# Editing a nanobody against a Panacea domain protein

The target is a Panacea domain-containing protein from Synergistales, possibly a single domain of it. The site considered here is mostly helical, bordered by strand and loop residues.

Target sequence: MASVLDVAKYILEKCGPLSAMKLQKLVYYSQAWSLVWDDEPLFDEEIEAWANGPVVRQLYEVHKGKFKVDSDMIDGRSDVLTKDQRETIDAVCEFYSKKNAKSSAT

Starting nanobody: QVQLQESGGGLVQAGGSLRLSCAASGRTFSILVNGWFRQAPGTEREFVAAIMWSEGITYYADSVKGRFTISIDKAKNTVYLQMNSLKPEDTAVYYCAALKEDAGLQLTLYWGQGTQVTVSS

The predicted pose of the binder on its target:
């Protein structure tokens, strides 16, 4: 079972540096979509509901007090992720990190 | 603790349209994602479409992009799949799914029983 830090490290390697809020959302959506697509979680850490959105505490402890997060800050191993797990995260990163500019009209 | 009931399946000619509905009941607060999957005889179940409940962001399998539209009516706790330009290869049992945040922020995936869609040539 991968850890949330393994997932976060992979996201940052793939998507580049992100705000802490964006990183936590991408981690949450990666877990959600792993359950939808593969019926399996990516990680076992609990996701908490905070005022600004979903947060995994173990990841928060890495980025607290910082606005931007890059992969060098994450003590995780992206190479423990399976091909299927990486494909799920890739899809989430590609679509979600570029969205908010797209309207439903297109 | 969430029940999903699909409806709207049936027989339609190629090029036609159908609208599937999936009504959610029970403890429906905190549904995060609704999705549609399908399974034809002798194949594995495949992803069709999904929508994030809160943001309205949608995802589609490549085979249905431009033809199918997923949408939600939050007041009715219902998700829809509008299927246009139907092809015989769209013939399958269509399943509704809901990803829900249960107590303790546990993510649980719920499934409907399925509705048959048959597209004749």
């Amino acid at each position: 079972m991968a850890s949330v830090l393994d997932v976060a490290k992979y996201i940052l390697e793939k998507c580049g540096p992100l705000s802490a809020m964006k990183l936590q959302k991408l981690v949450y959506y990666s877990q959600a979509w792993s359950l939808v697509w593969d019926d399996e979680p990516l990680f076992d850490e609990e996701i908490e509901a905070w005022a600004n959105g979903p947060v995994v505490r173990q990841l928060y402890e890495v980025h607290k007090g910082k606005f931007k997060v890059d992969s060098d800050m994450i003590d995780g191993r992206s190479d423990v992720l399976t091909k299927d797990q990486r494909e799920t995260i890739d899809a989430v990163c590609e679509f979600y990190s570029k969205k908010n500019a797209k309207s439903s009209a297109t | 603790q969430v029940q999903l009931q699909e409806s709207g399946g049936g027989l339609v000619q190629a090029g036609g349209s159908l609208r599937l509905s999936c009504a959610a009941s029970g403890r429906t607060f905190s549904i995060l994602v609704n999705g549609w999957f399908r399974q034809a005889p002798g194949t594995e179940r495949e992803f069709v479409a999904a929508i994030m409940w809160s943001e309205g962001i949608t995802y589609y399998a490549d085979s249905v992009k431009g033809r199918f539209t997923i949408s939600i009516d939050k007041a009715k706790n219902t998700v829809y799949l509008q299927m246009n330009s139907l092809k015989p290869e769209d013939t399958a049992v269509y399943y509704c799914a809901a990803l829900k945040e249960d107590a303790g922020l546990q993510l649980t995936l719920y499934w409907g029983q399925g509705t048959q869609v048959t597209v004749s040539s």

Every structure here is modelled, and every effect on binding comes from calculation rather than experiment. Residues are numbered sequentially along each chain, not by an antibody scheme. All edits are to the binder, whose recognition loops are CDR1, CDR2 and CDR3. Each design is compared with the baseline, the best design so far.

## Design 1

G104Y, L105V and L107I alter CDR3 of the starting nanobody, which has no reliable placement on the target. Is this variant affinity-enhancing, affinity-reducing or neutral?

Prediction: Affinity-reducing. The placement remains uncertain, so contacts cannot explain the decline. The baseline stays.

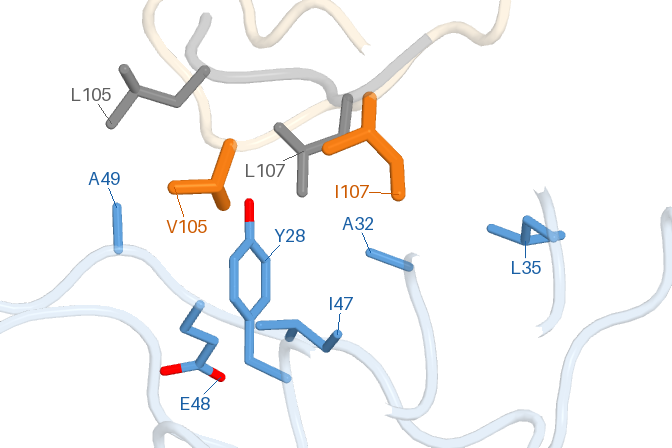
L105V and L107I near target Y28, I47 and E48, with the old binder overlaid on the new pose (old side chains gray, new orange, target blue). These views use one predicted model apiece and draw its polar contacts as dashes; the text counts only contacts that most of the models share.

## Design 2

If V33L (CDR1), T58D (CDR2) and L107E (CDR3) go into the same binder, is the complex more or less stable?

Prediction: Less stable. Two acidic side chains arrive, but without a dependable pose the cause is unclear. The edits are dropped.

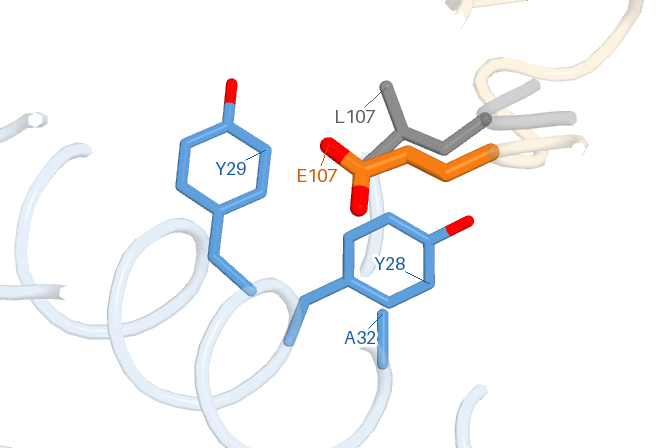
L107E near target Y28, Y29 and A32, with the old binder overlaid on the new pose.

## Design 3

How does I57M, which makes a CDR2 side chain longer and unbranched, affect recognition of the target?

Prediction: Recognition looks essentially the same. No trustworthy pose emerges, and the baseline stays.

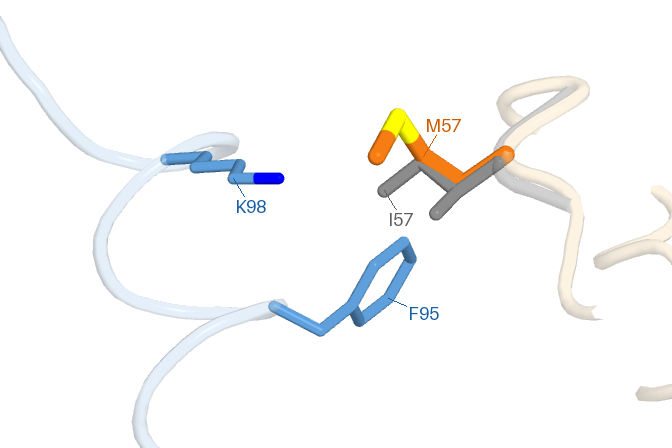
I57M near target F95 and K98, with the old binder overlaid on the new pose.

## Design 4

M52L puts a branched side chain in CDR2. Does it enhance affinity, reduce it or do neither?

Prediction: Neither. The binder's position is still unresolved, and the edit is set aside.

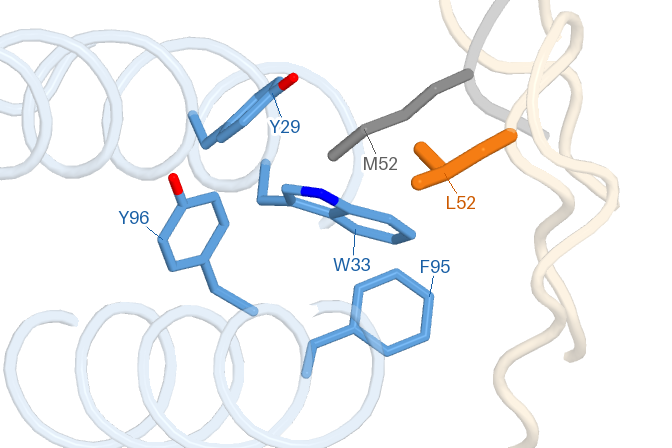
M52L near target Y29, W33, F95 and Y96.

## Design 5

With V33I in CDR1 and L107F and L109K in CDR3, is the complex more or less stable?

Prediction: More stable. The binder now adopts a well-defined pose. Its I33 rests against target A32, W33 and V36, while F107 meets target Y28, Q31, A32, L35 and I47. Binder K109 forms a salt bridge with target D39 and a hydrogen bond to the backbone of target V36.

The larger nonpolar side chains plausibly cover this hydrophobic surface better, though no edit can be credited alone. All three enter the baseline.

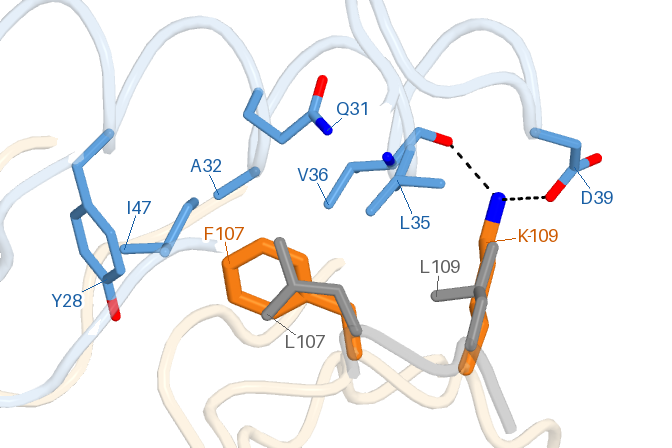
L107F and L109K with target Y28, L35, V36, D39 and I47.

## Design 6

In CDR2, I57 touches target F95, and Y59 lies against target W33, W37, A91 and F95. In CDR3, G104 grazes target E46 and I47. What do I57M, Y59I and G104S do to recognition?

Prediction: Recognition improves. M57 reaches target W33, A91, V92 and F95, I59 retains both tryptophans, and S104 brushes target I47. Binder E55 gains target F95, while binder E101 loses target Y28 and K109 loses its bond to target V36.

Since I57M alone is neutral in the starting binder, methionine may need an established pose or the room that tyrosine vacates. All three edits carry forward.

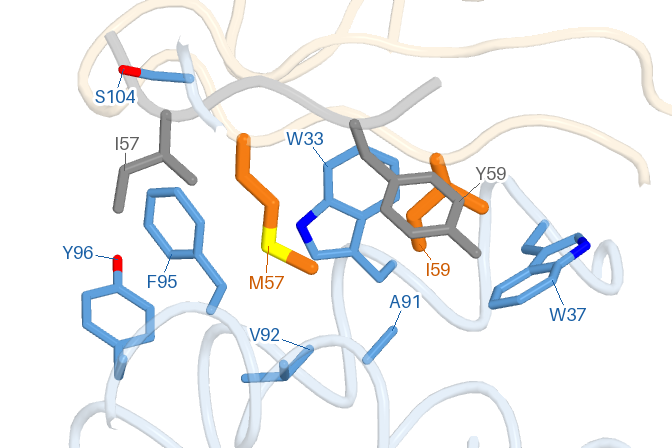
Y59I and I57M with target W33, W37, A91, V92 and F95.

## Design 7

Binder I33 contacts target A32, W33 and V36; A50 (CDR2) contacts target W33; and L105 (CDR3) contacts target I47, E48, A49 and P54. How would you classify the effect of I33V, A50I and L105E on affinity?

Prediction: Strongly affinity-reducing. The model can no longer place the binder reliably. Lost packing at 33, crowding at 50 or repulsion from target E48 could each contribute. The baseline stays.

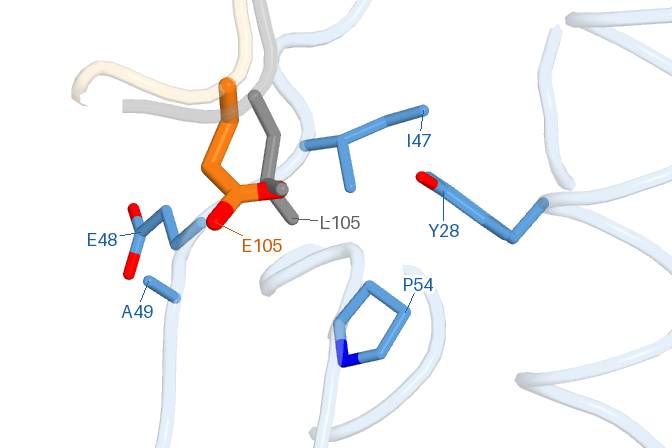
L105E near target I47, E48, A49 and P54.

## Design 8

In CDR2, A50 sits against target W33, I51 grazes it, and M57 spans target W33, A91, V92 and F95. Do A50T, I51Y and M57T make the complex more or less stable?

Prediction: Less stable. T50 keeps target W33, Y51 has no lasting contact, and T57 only brushes target Y96. Losing methionine's reach may outweigh contacts gained elsewhere, although the edits cannot be separated. None is kept.

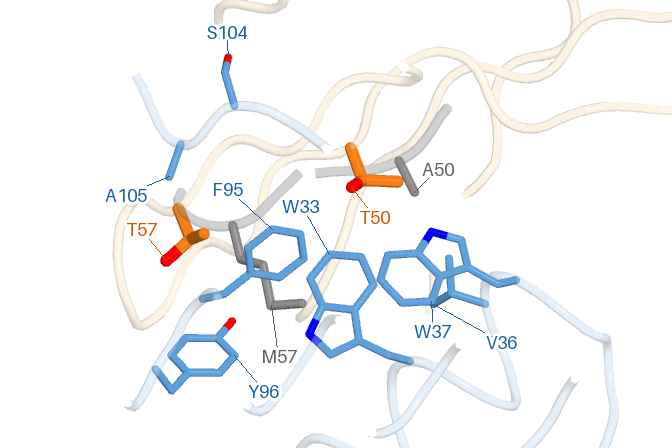
M57T and A50T near target W33, F95 and Y96.

## Design 9

K100 in CDR3 makes no consistent contact with the target. How does K100T affect recognition?

Prediction: Recognition improves. Threonine makes no consistent contact either, so the interface offers no direct explanation; an effect on loop shape or charge is possible. K100T joins the baseline.

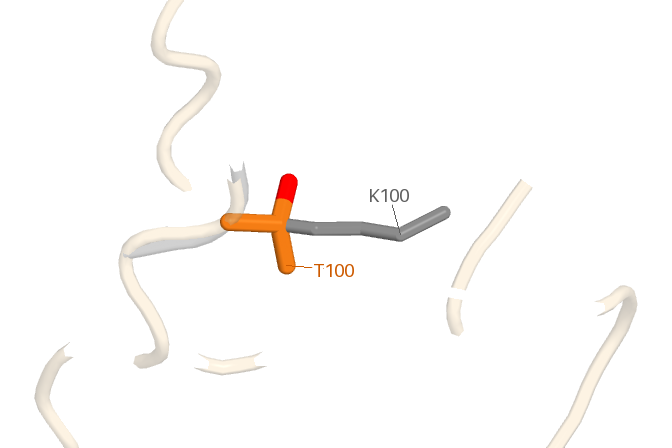
K100T, with no target residue close enough to draw.

## Design 10

Binder M57 nestles among target W33, A91, V92 and F95. Is M57Y affinity-enhancing, affinity-reducing or neutral?

Prediction: Strongly affinity-reducing. Tyrosine keeps only F95 of those partners, and instead touches target K99 and hydrogen-bonds to its backbone. Binder E55 loses its contact with target F95 and its salt bridge to target K99. The rigid ring probably cannot fit where flexible methionine does. M57 stays.

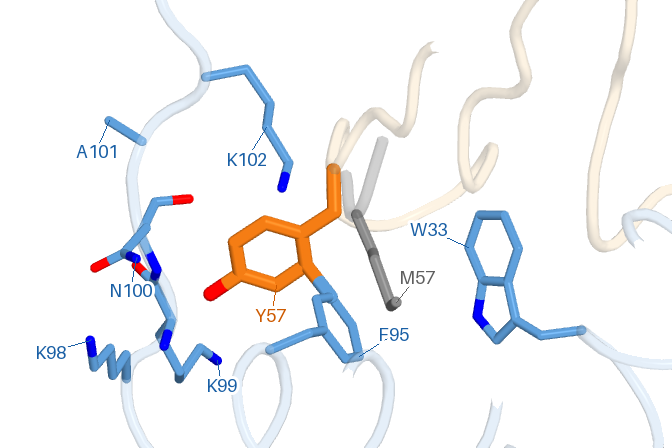
M57Y with target W33, F95 and K99.

## Design 11

Binder I33 covers target A32, W33 and V36. If I33T goes in, is the complex more or less stable?

Prediction: Far less stable. Threonine retains only target V36, and the binder's framework residue F37 loses contact with that same valine. A smaller, polar side chain likely leaves this nonpolar patch poorly filled. I33 stays.

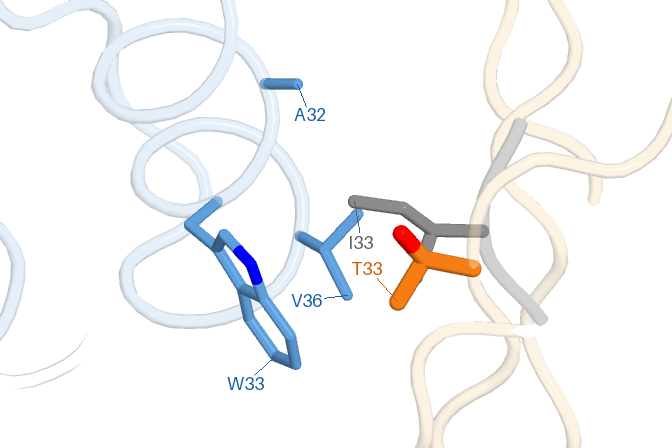
I33T with target A32, W33 and V36.

## Design 12

Binder M52 leans on target Y29 and W33. What does M52F do to recognition?

Prediction: Recognition suffers greatly. Phenylalanine keeps both partners, but binder M57 loses target W33 and A91, and binder E55 loses target F95. Despite gains elsewhere, the bulky ring seems to displace its CDR2 neighbours. M52 stays.

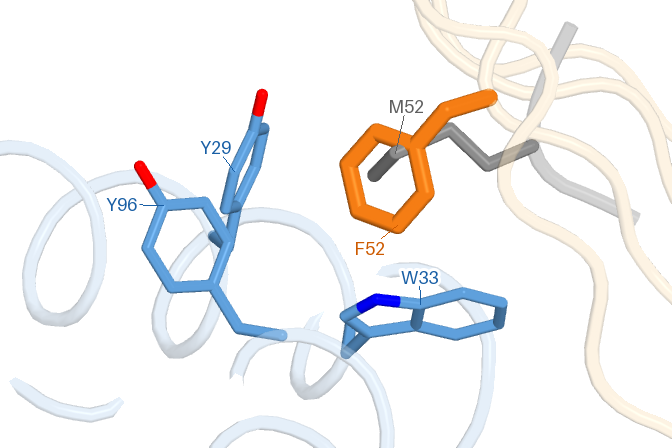
M52F with target Y29, W33 and Y96.

## Design 13

E55 in CDR2 touches target F95 and Y96 and forms a salt bridge with target K99. Does E55D enhance affinity, reduce it or do neither?

Prediction: It enhances affinity. Aspartate keeps both aromatic contacts and exchanges the salt bridge for a hydrogen bond to target Y96. The shorter side chain may position its carboxylate better for that tyrosine. E55D carries forward.

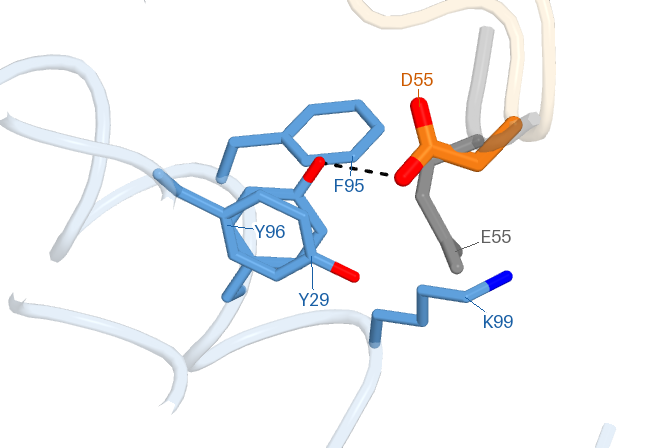
E55D with target F95, Y96 and K99.

## Design 14

Binder K109 now hydrogen-bonds to the backbone of target L35 and pairs with target D39. With K109I, is the complex more or less stable?

Prediction: About equally stable. Isoleucine loses both polar interactions and merely skims target L35. Those interactions may add little overall, perhaps because water competes for them. The baseline keeps K109.

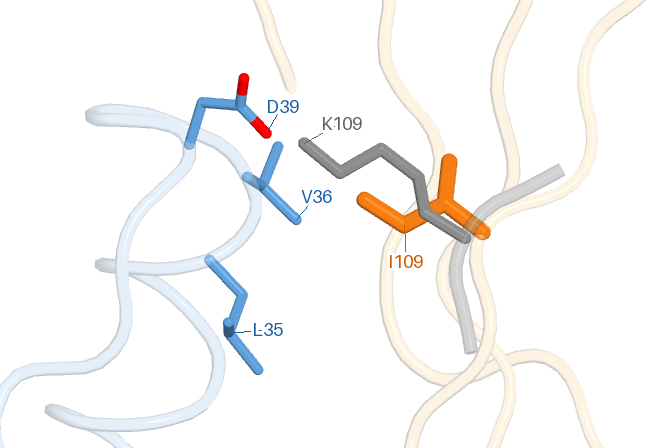
K109I near target L35, V36 and D39.

## Design 15

N34 in CDR1 has no persistent partner on the target. How does N34T affect recognition?

Prediction: Recognition improves. Threonine also lacks a partner, so contacts do not explain the gain. It might help position the neighbouring binder residue I33. N34T is kept.

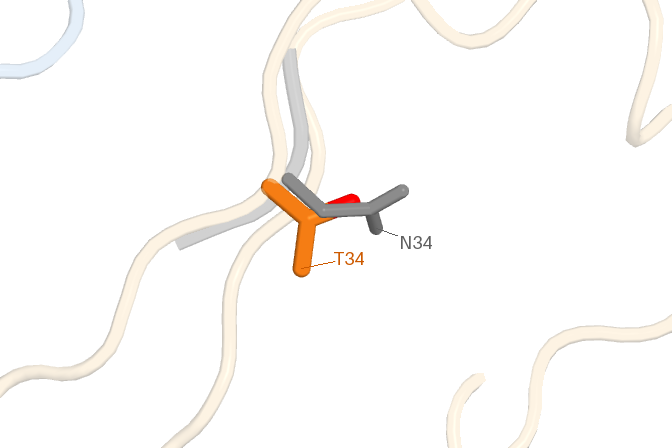
N34T, with no target residue close enough to draw.

## Design 16

Binder I51 grazes target W33. In CDR3, L99 contacts target A32, L35 and V36, and L105 contacts target E48, A49 and P54. How would you classify the effect of I51T, L99I and L105V on affinity?

Prediction: Affinity-reducing. T51 still grazes target W33, I99 loses target A32, and V105 trades target E48 and P54 for Y28 and I47. Leucine's shape may suit these CDR3 positions better, but no edit is isolated. The baseline stays.

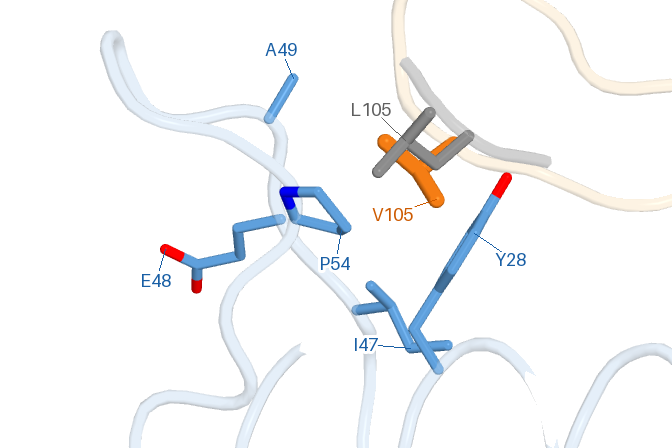
L105V with target Y28, I47, E48, A49 and P54.

## The resulting nanobody

Design 15 is the best overall, with far better predicted binding than the start and a confidently modelled interface. It carries V33I, N34T, E55D, I57M, Y59I, K100T, G104S, L107F and L109K.

Final sequence: QVQLQESGGGLVQAGGSLRLSCAASGRTFSILITGWFRQAPGTEREFVAAIMWSDGMTIYADSVKGRFTISIDKAKNTVYLQMNSLKPEDTAVYYCAALTEDASLQFTKYWGQGTQVTVSS

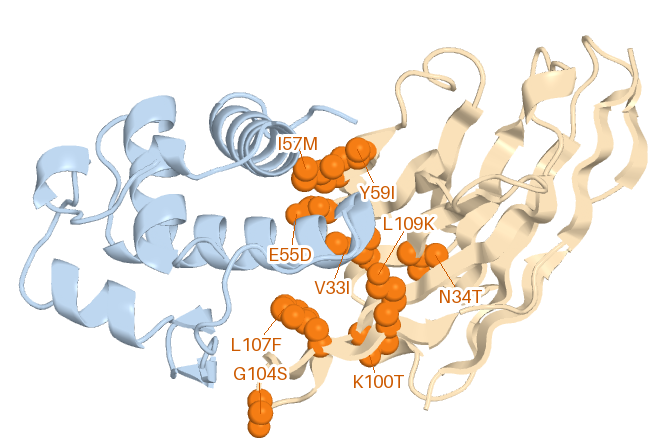
The final complex, with the target pale blue, the binder pale orange and the side chains that differ from the start as orange spheres.

## What this target wants

The predictions favor closely fitted hydrophobic side chains around target W33. Single edits give the clearest support to isoleucine at binder position 33, flexible methionines at 52 and 57, and a short acidic aspartate at 55, beside target Y96.

Binder F37, F47, A50, I59 and L99 extend the nonpolar surface, while L105 reaches target A49 and P54 and F107 covers target Y28, A32, L35 and I47. Their individual contributions are less certain. Threonines at binder positions 34 and 100 are favored without steady target contact, whereas the salt bridge from K109 appears dispensable.

The predictions argue against aromatic rings at binder positions 52 and 57 and a small polar residue at 33. More tentatively, they favor leaving A50, I51, L99 and L105 unchanged.